# A minibinder for an HTH asnC-type domain-containing protein

A phenylalanine on a β-strand is the landmark of this site on the target, an HTH asnC-type domain-containing protein. Beside that strand lies a helix with both nonpolar and charged side chains. All structures and outcomes here are computed, and none comes from a binding experiment.

Target sequence: MKLDAYDRKILAALQRDGRLSNVQLAEEIGLSPSPCLRRVRMLEEAGVIRGYQANLDRDEVGLGLTVFVGVRVERHTDEHSEAFHRAVAALPEVISAFLVSGESDFLLQVVVPDLRAYDRFLTGSLLKLPGVSDIRSNFAIHTVKTPGALPLGHLPA

Starting binder: MRIDYALRDARRLSPGRWRVRALALLRDDDDPDDVEEVEVYVNMTQEELEEYLAALRSGENYRFGGDIEIER

Structure prediction before any mutation:
């Protein structure tokens, strides 16, 4: 799907406020409501817009500790790798996980209420994953920037 | 001599027991721009690590209560 200037404006507006009504969105981007709605639906059907969800403040919901976790996994068969991926994906405390370059094989972002909860998570979940040989924890000291809108400046104006 | 500790990472040794790696920043009183960096390890209890994290978040200096191991 090729994105034009109107699509870029729609995406930017919805990333700022996903609760905009179609009339409000159309007014902001300079379309009438009918073609605006059609474009939004096309973006959704194409998977460019993956969905809508509330952004929660971690402290306000009692998730006071964020940990970036480096996991080293002993190299094993494709079956072990798939089992590890499925197991990590099923852990609600893990809000993102990446296979990365560097000394660790995976980098996870884990959110928990406090250090005691993190300790229990390590015992009850992470250390039970197949092939785990090393776990390094990097505690978030301060939040400098929360995850937000993806930059769209590379798209055609 | 002034010593500050920058937290690097931690490994859980057992439930409630942590091996913390920190960077000791040694500042000469006569030349505060001359900073020596030394990696150190400290074994900490759950409560000690919670206190250390709280100190880091508030910007307060923290003194380790246990033995400091210098990596050479």
């Amino acid at each position: 799907m090729k994105l034009d200037a109107y699509d870029r404006k729609i995406l930017a507006a919805l990333q700022r406020d996903g609760r905009l009504s179609n009339v409000q969105l159309a007014e902001e981007i300079g379309l009438s409501p009918s073609p605006c709605l059609r474009r939004v639906r096309m973006l959704e059907e194409a998977g460019v817009i993956r969905g809508y969800q509330a952004n929660l403040d971690r402290d306000e919901v009692g998730l006071g500790l964020t940990v970036f976790v480096g996991v080293r996994v002993e190299r094993h068969t494709d079956e072990h790798s798939e089992a590890f991926h499925r197991a990590v994906a099923a852990l609600p405390e893990v809000i993102s996980a990446f296979l990365v370059s560097g000394e660790s094989d995976f980098l996870l972002q884990v959110v928990v209420p406090d250090l005691r909860a993190y300790d229990r998570f390590l015992t009850g979940s992470l250390l039970k994953l197949p092939g785990v040989s090393d776990i390094r924890s990097n505690f978030a000291i301060h939040t400098v920037k929360t995850p937000g809108a993806l930059p769209l400046g590379h798209l055609p104006a | 001599m002034r010593i500050d500790y920058a937290l690097r990472d931690a490994r859980r040794l057992s439930p409630g027991r942590w091996r913390v790696r920190a960077l000791a920043l040694l500042r000469d009183d006569d030349d505060p721009d001359d900073v020596e960096e030394v990696e150190v390890y400290v074994n900490m209890t759950q409560e000690e690590l919670e206190e250390y994290l709280a100190a880091l978040r508030s910007g307060e200096n923290y003194r380790f209560g246990g033995d400091i191991e210098i990596e050479r």

The binder's first strand pairs with the target strand through backbone hydrogen bonds, Ala10 to Ser137 and Arg8 to Asn138. The binder's helix covers the target's Leu115, Phe139 and Ile141, while binder Arg12 and Trp18 meet the target helix around Asp119.

Each step mutates the incumbent, the best binder so far, which stays unless a variant beats it. Residues numbered above 100 belong to the target, and the rest to the binder unless stated.

## The paired strands and their flanks

The first step combines arginine 11 to tyrosine, glutamine 46 to histidine, glutamate 47 to tyrosine and glutamate 50 to alanine, and it scores far below the starting design. The tyrosines cannot replace the salt bridges from Arg11 to Asp134 and Glu47 to Arg116, and the old residues at 46 and 50 both touch Leu115. No reliable complex is predicted, so these losses are only possible causes.

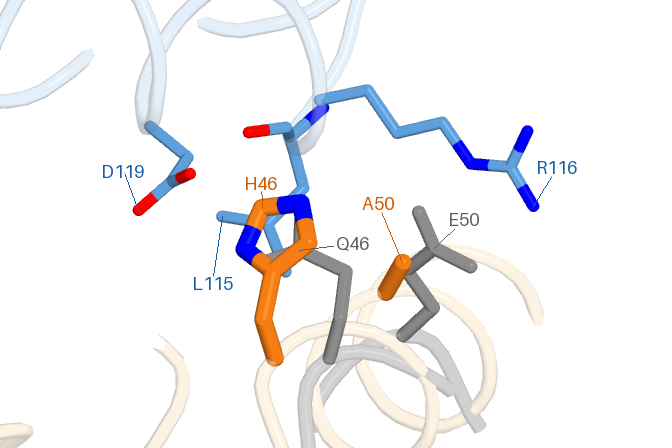
Glutamine 46 to histidine and glutamate 50 to alanine near Leu115, Arg116 and Asp119, with old side chains gray, new ones orange and target residues blue. Only one of the repeated predictions is pictured each time, with dashes for its possible hydrogen bonds; the text counts only contacts that most of the models share.

Arginine 8 to leucine, aspartate 9 to serine, alanine 10 to glycine and glutamate 50 to isoleucine together come out behind in the prediction. Ser9 rests against Arg136 and Ile50 still meets Leu115, but position 8 loses its bond to Asn138. Gly10 keeps its backbone pairing yet has no methyl group to offer Phe139. A looser strand may be the cost.

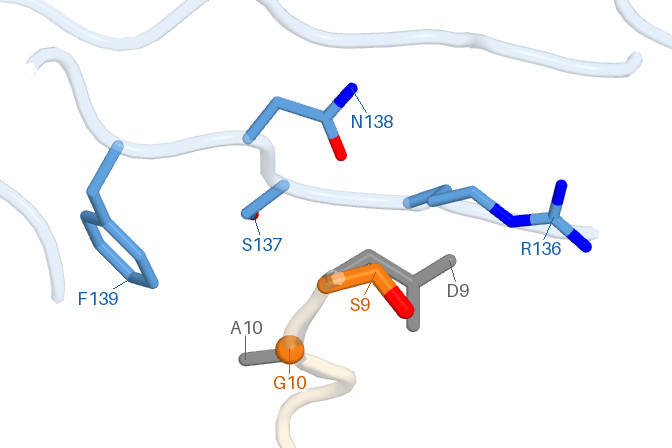
Alanine 10 to glycine and aspartate 9 to serine beside Arg136, Ser137, Asn138 and Phe139.

With leucine 7 to aspartate and aspartate 9 to proline, computed binding goes down sharply. The original residues only graze the target, and the variant has no dependable pose. Proline lacks a backbone NH and may distort the strand, while aspartate would put charge near nonpolar Phe139 and Ile141.

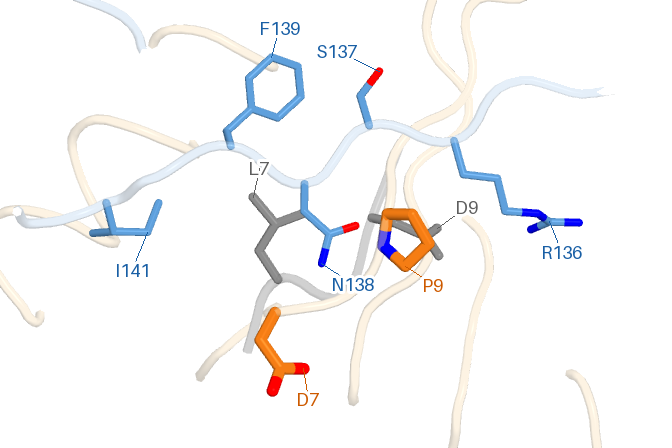
Aspartate 9 to proline and leucine 7 to aspartate alongside Arg136, Asn138, Phe139 and Ile141.

Pairing arginine 11 to lysine with leucine 53 to phenylalanine is expected to reduce affinity greatly. Lys11 preserves the Asp134 salt bridge, and Phe53 reaches Ile141 as well as Phe139. Elsewhere, however, Arg12 loses hydrogen bonds to Asp119 and Thr123, and Gln46 loses its bond to Leu115. The bulkier ring may shift how the binder sits, though neither mutation is tested alone.

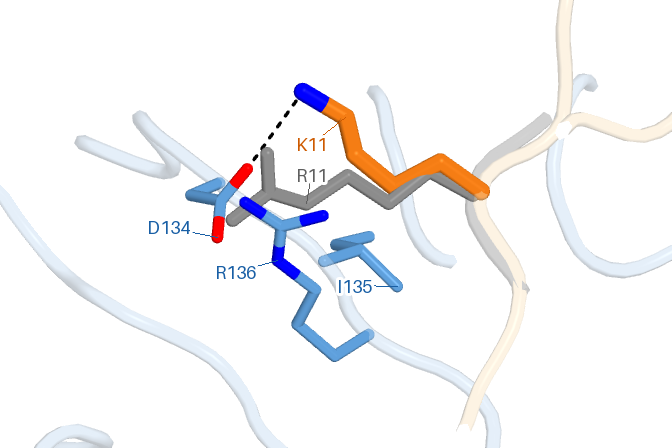
Arginine 11 to lysine next to Asp134, Ile135 and Arg136.

## Around the target helix

Arginine 12 to lysine with leucine 56 to alanine scores below the incumbent. Lys12 retains the Asp119 salt bridge and Leu122 contact, but not arginine's hydrogen bonds to Thr123 and the Asp119 backbone. Gly16 also lets go of Asp119. Ala56 still touches Ile141 with a smaller side chain, so either mutation could be responsible.

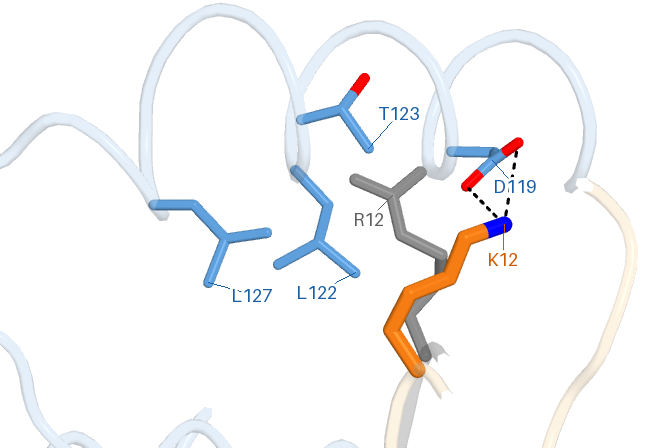
Arginine 12 to lysine among Asp119, Leu122, Thr123 and Leu127.

Next, glutamine 46 to valine and glutamate 47 to aspartate come out ahead in the prediction, and both are carried forward. Val46 gives up glutamine's hydrogen bond to the Leu115 backbone but stays against Leu115 and Arg116, and Asp47 keeps the Arg116 salt bridge. Glu50 now bonds to that backbone, and Trp18 gains a hydrogen bond to Asp119. The shorter side chains may let the helices settle together more comfortably.

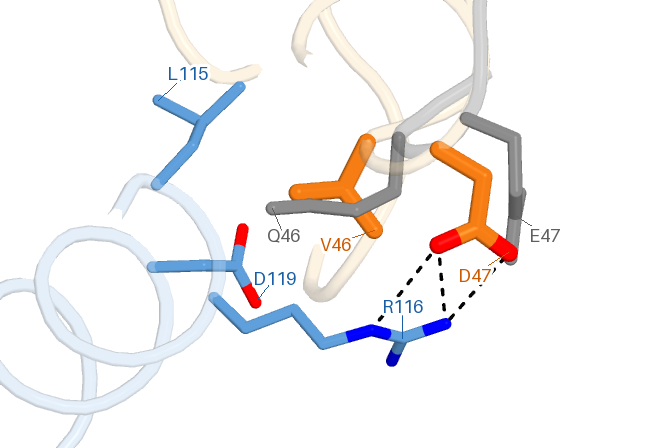
Glutamine 46 to valine and glutamate 47 to aspartate facing Leu115, Arg116 and Asp119.

Computed binding falls steeply for alanine 10 to arginine, valine 46 to leucine, leucine 53 to methionine and arginine 57 to glutamate. The placement of this variant is uncertain. In the incumbent, Arg57 hydrogen-bonds to the target backbone at Gly64, Ala140 and Ile141, and glutamate cannot donate such bonds. Arginine at 10 might also crowd Phe139.

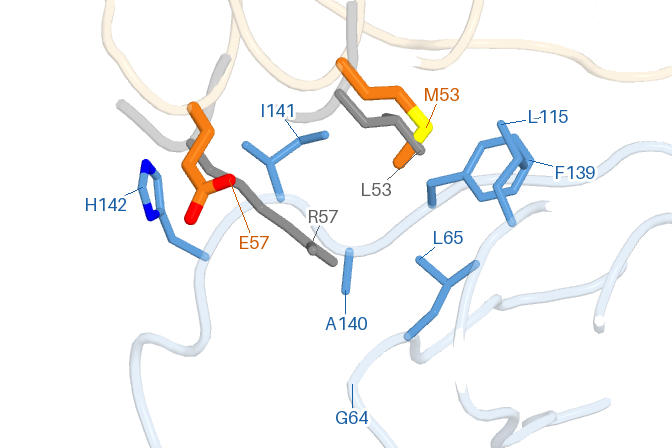
Arginine 57 to glutamate and leucine 53 to methionine near the target's Gly64, Phe139, Ala140 and Ile141.

Glycine 16 to tyrosine, together with arginine 21 to lysine, scores well below the incumbent. Neither new residue holds a lasting target contact. The backbone bond from Gly16 to Asp119 disappears, along with Arg12's hydrogen bonds to the target helix. Glycine permits backbone angles that other residues resist, and this loop may depend on them.

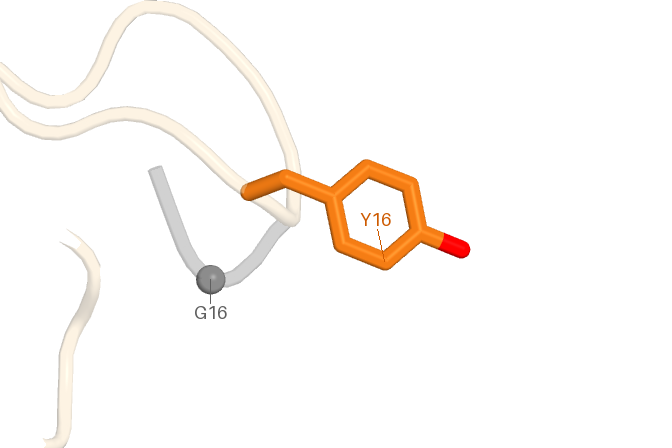
Glycine 16 to tyrosine, with the old binder laid onto the new pose and no target residue close enough to draw.

## The strand edge and Phe139

Arginine 8 to glycine, aspartate 9 to alanine, glutamate 50 to alanine and leucine 53 to alanine are expected to reduce affinity severely. No convincing pose emerges. The trimming removes the carboxylate that now pairs Asp9 with Arg136 and shrinks the side chains covering Leu115 and Phe139, plausibly weakening both strand and helix contacts.

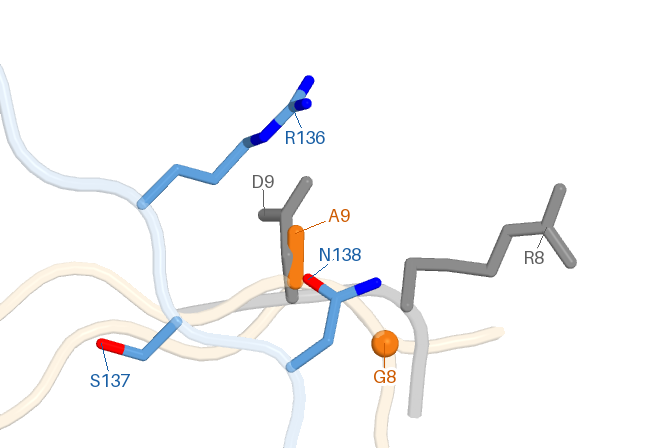
Aspartate 9 to alanine and arginine 8 to glycine opposite Arg136, Ser137 and Asn138.

The prediction puts aspartate 9 to lysine plus alanine 10 to serine far behind. Lys9 still lies against Arg136, but a salt bridge becomes a meeting of like charges. Ser10, like glycine earlier, holds Ser137 and loses Phe139. The Arg8 bond to Asn138 and the Arg11 bridge to Asp134 also vanish, suggesting a disturbance along the whole strand.

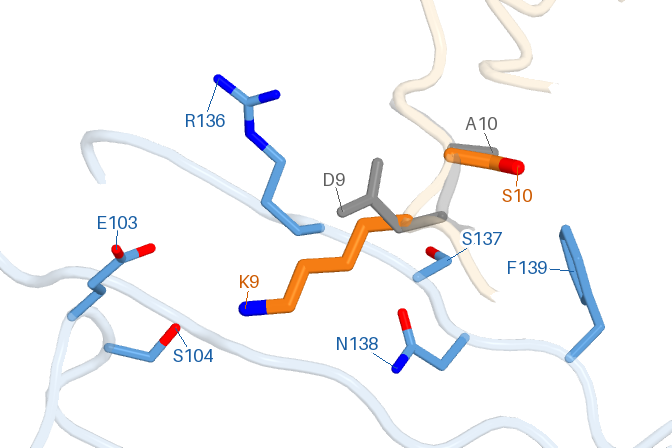
Alanine 10 to serine and aspartate 9 to lysine beside Arg136, Ser137, Asn138 and Phe139.

For leucine 7 to tyrosine, arginine 8 to glutamate, glutamate 50 to phenylalanine and leucine 53 to isoleucine, computed binding goes down markedly. Phenylalanine cannot make Glu50's hydrogen bond to Leu115, and the added rings may crowd the nonpolar patch. Without a trustworthy pose, that remains a guess.

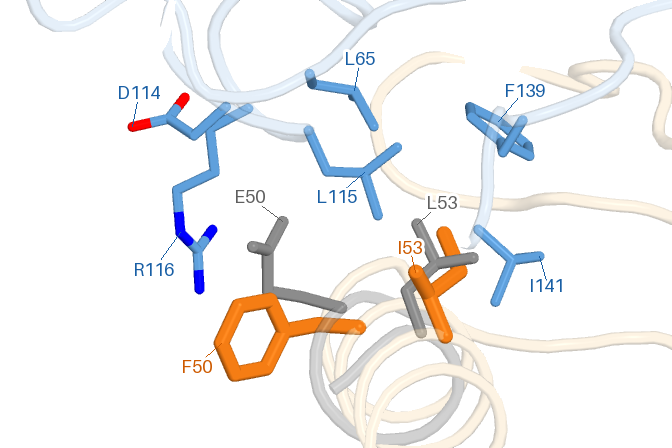
Leucine 53 to isoleucine and glutamate 50 to phenylalanine near Asp114, Leu115, Phe139 and Ile141.

## Outer loops and the helix faces

Glycine 65 to serine leaves predicted affinity about the same. Neither residue engages the target from this binder loop, and the mutation is set aside.

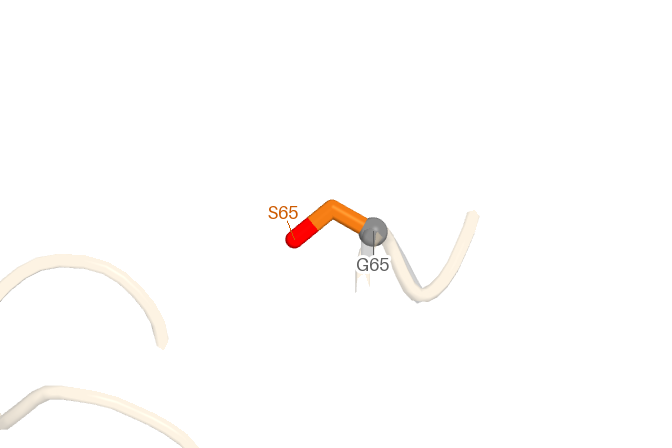
Glycine 65 to serine, with no target residue near enough to draw.

On its own, arginine 12 to methionine is expected to enhance affinity, and it joins the incumbent. Met12 gives up the salt bridge and hydrogen bonds and simply lies against Asp119 and Leu122, while Val46 gains contact with Asp119. Methionine may fit beside Leu122 without the cost of stripping water from a charge. That would also fit the earlier result with lysine, which keeps the charge.

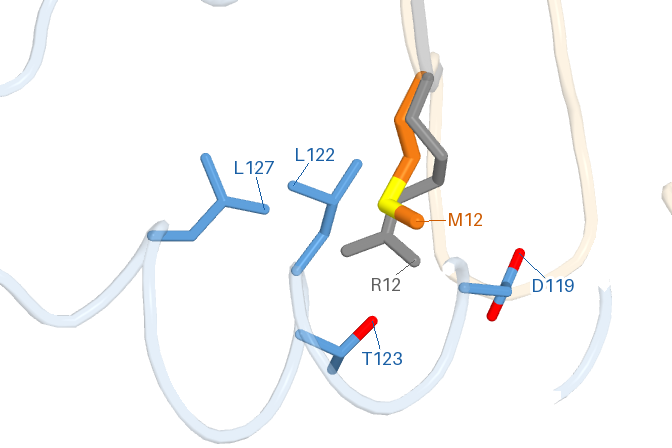
Arginine 12 to methionine among Asp119, Leu122, Thr123 and Leu127.

Valine 46 to phenylalanine with arginine 57 to lysine comes out a long way behind in the prediction. Lys57 touches Ile141 and makes a backbone bond to His142, but loses arginine's bonds to the target's Gly64, Ala140 and Ile141. Phe46 misses Asp119, and the Asp47 bridge to Arg116 and Ala10 contact with Phe139 are lost. The ring may push the binder helix out of place.

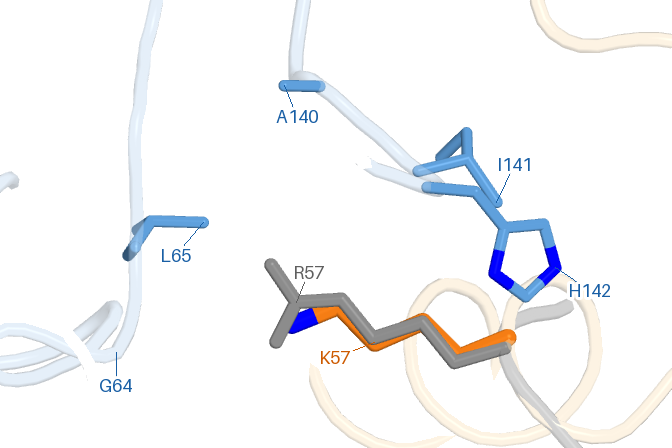
Arginine 57 to lysine near the target's Gly64, Ala140, Ile141 and His142.

Leucine 53 to isoleucine, tested alone, scores level with the incumbent and is not kept here. Ile53 maintains the Phe139 contact and adds Leu115. The patch seems to accept either isomer, so this mutation alone is unlikely to explain the earlier drop that included it.

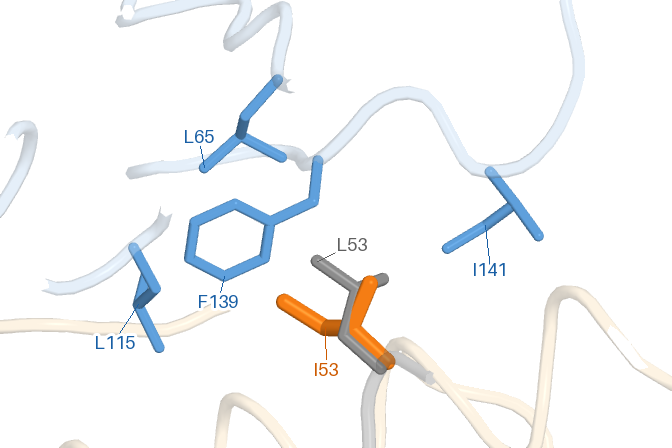
Leucine 53 to isoleucine beside Leu115, Phe139 and Ile141.

Computed binding hardly moves with tyrosine 52 to phenylalanine. Neither ring has a persistent target contact, and although Leu7 now meets Phe139, the incumbent stays.

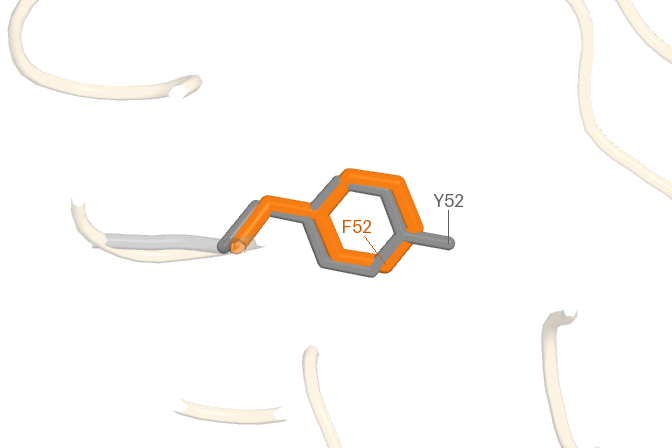
Tyrosine 52 to phenylalanine, with no target residue within drawing range.

Aspartate 28 to glutamate, tyrosine 41 to alanine, leucine 53 to isoleucine and aspartate 67 to proline together score above the incumbent, and all are adopted. Only position 53 touches the target, meeting Phe139 as before, and that mutation was neutral alone. The contacts do not explain the gain, which might arise within the binder's own fold.

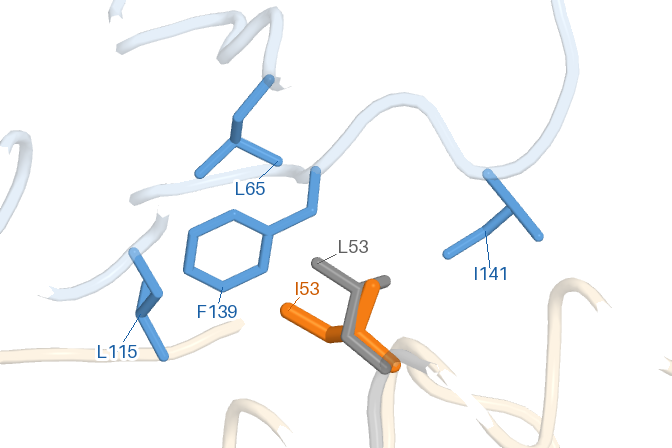
Leucine 53 to isoleucine, with Leu115, Phe139 and Ile141 nearby.

Aspartate 47 to glutamine leaves the prediction essentially unchanged, so aspartate remains. Gln47 merely brushes Arg116, which suggests that the lost salt bridge contributes little.

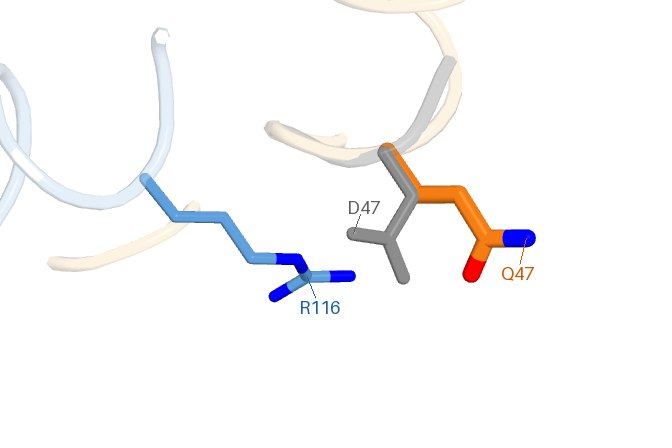
Aspartate 47 to glutamine next to Arg116.

## The whole interface

The best design carries Met12, Glu28, Ala41, Val46, Asp47, Ile53 and Pro67. It scores far above the start, and its interface is predicted with confidence.

Final binder: MRIDYALRDARMLSPGRWRVRALALLREDDDPDDVEEVEVAVNMTVDELEEYIAALRSGENYRFGGPIEIER

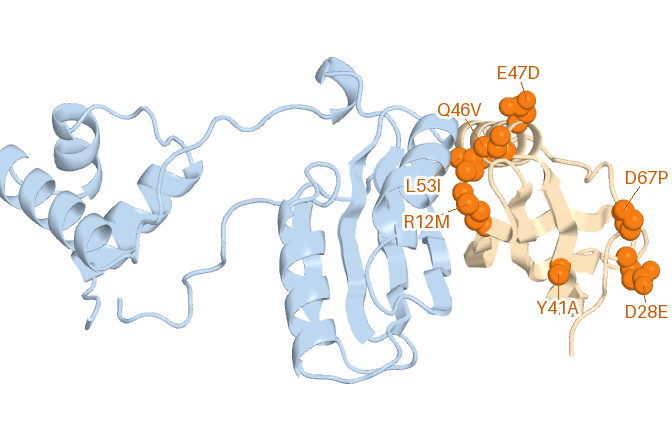
The final complex, with the target pale blue, the binder pale orange and side chains that differ from the start as orange spheres.

The predictions favor a binder strand paired with Ser137 and Asn138, with a small nonpolar alanine at 10 against Phe139, an acid at 9 near Arg136 and a base at 11 for Asp134. At the target helix, they favor methionine at 12 against Leu122, supported by Gly16 and Trp18 at Asp119.

On the binder helix, they favor compact valine at 46 and aliphatic residues at 49, 53 and 56 over Leu115, Phe139 and Ile141, with Arg57 bonding to the target backbone. The charge at 47 appears optional. Proline or a reversed charge at 9, a bulky residue at 16, aromatic rings at 46, 50 or 53, and replacements for Arg57 look best avoided, although each was tested only alongside other mutations.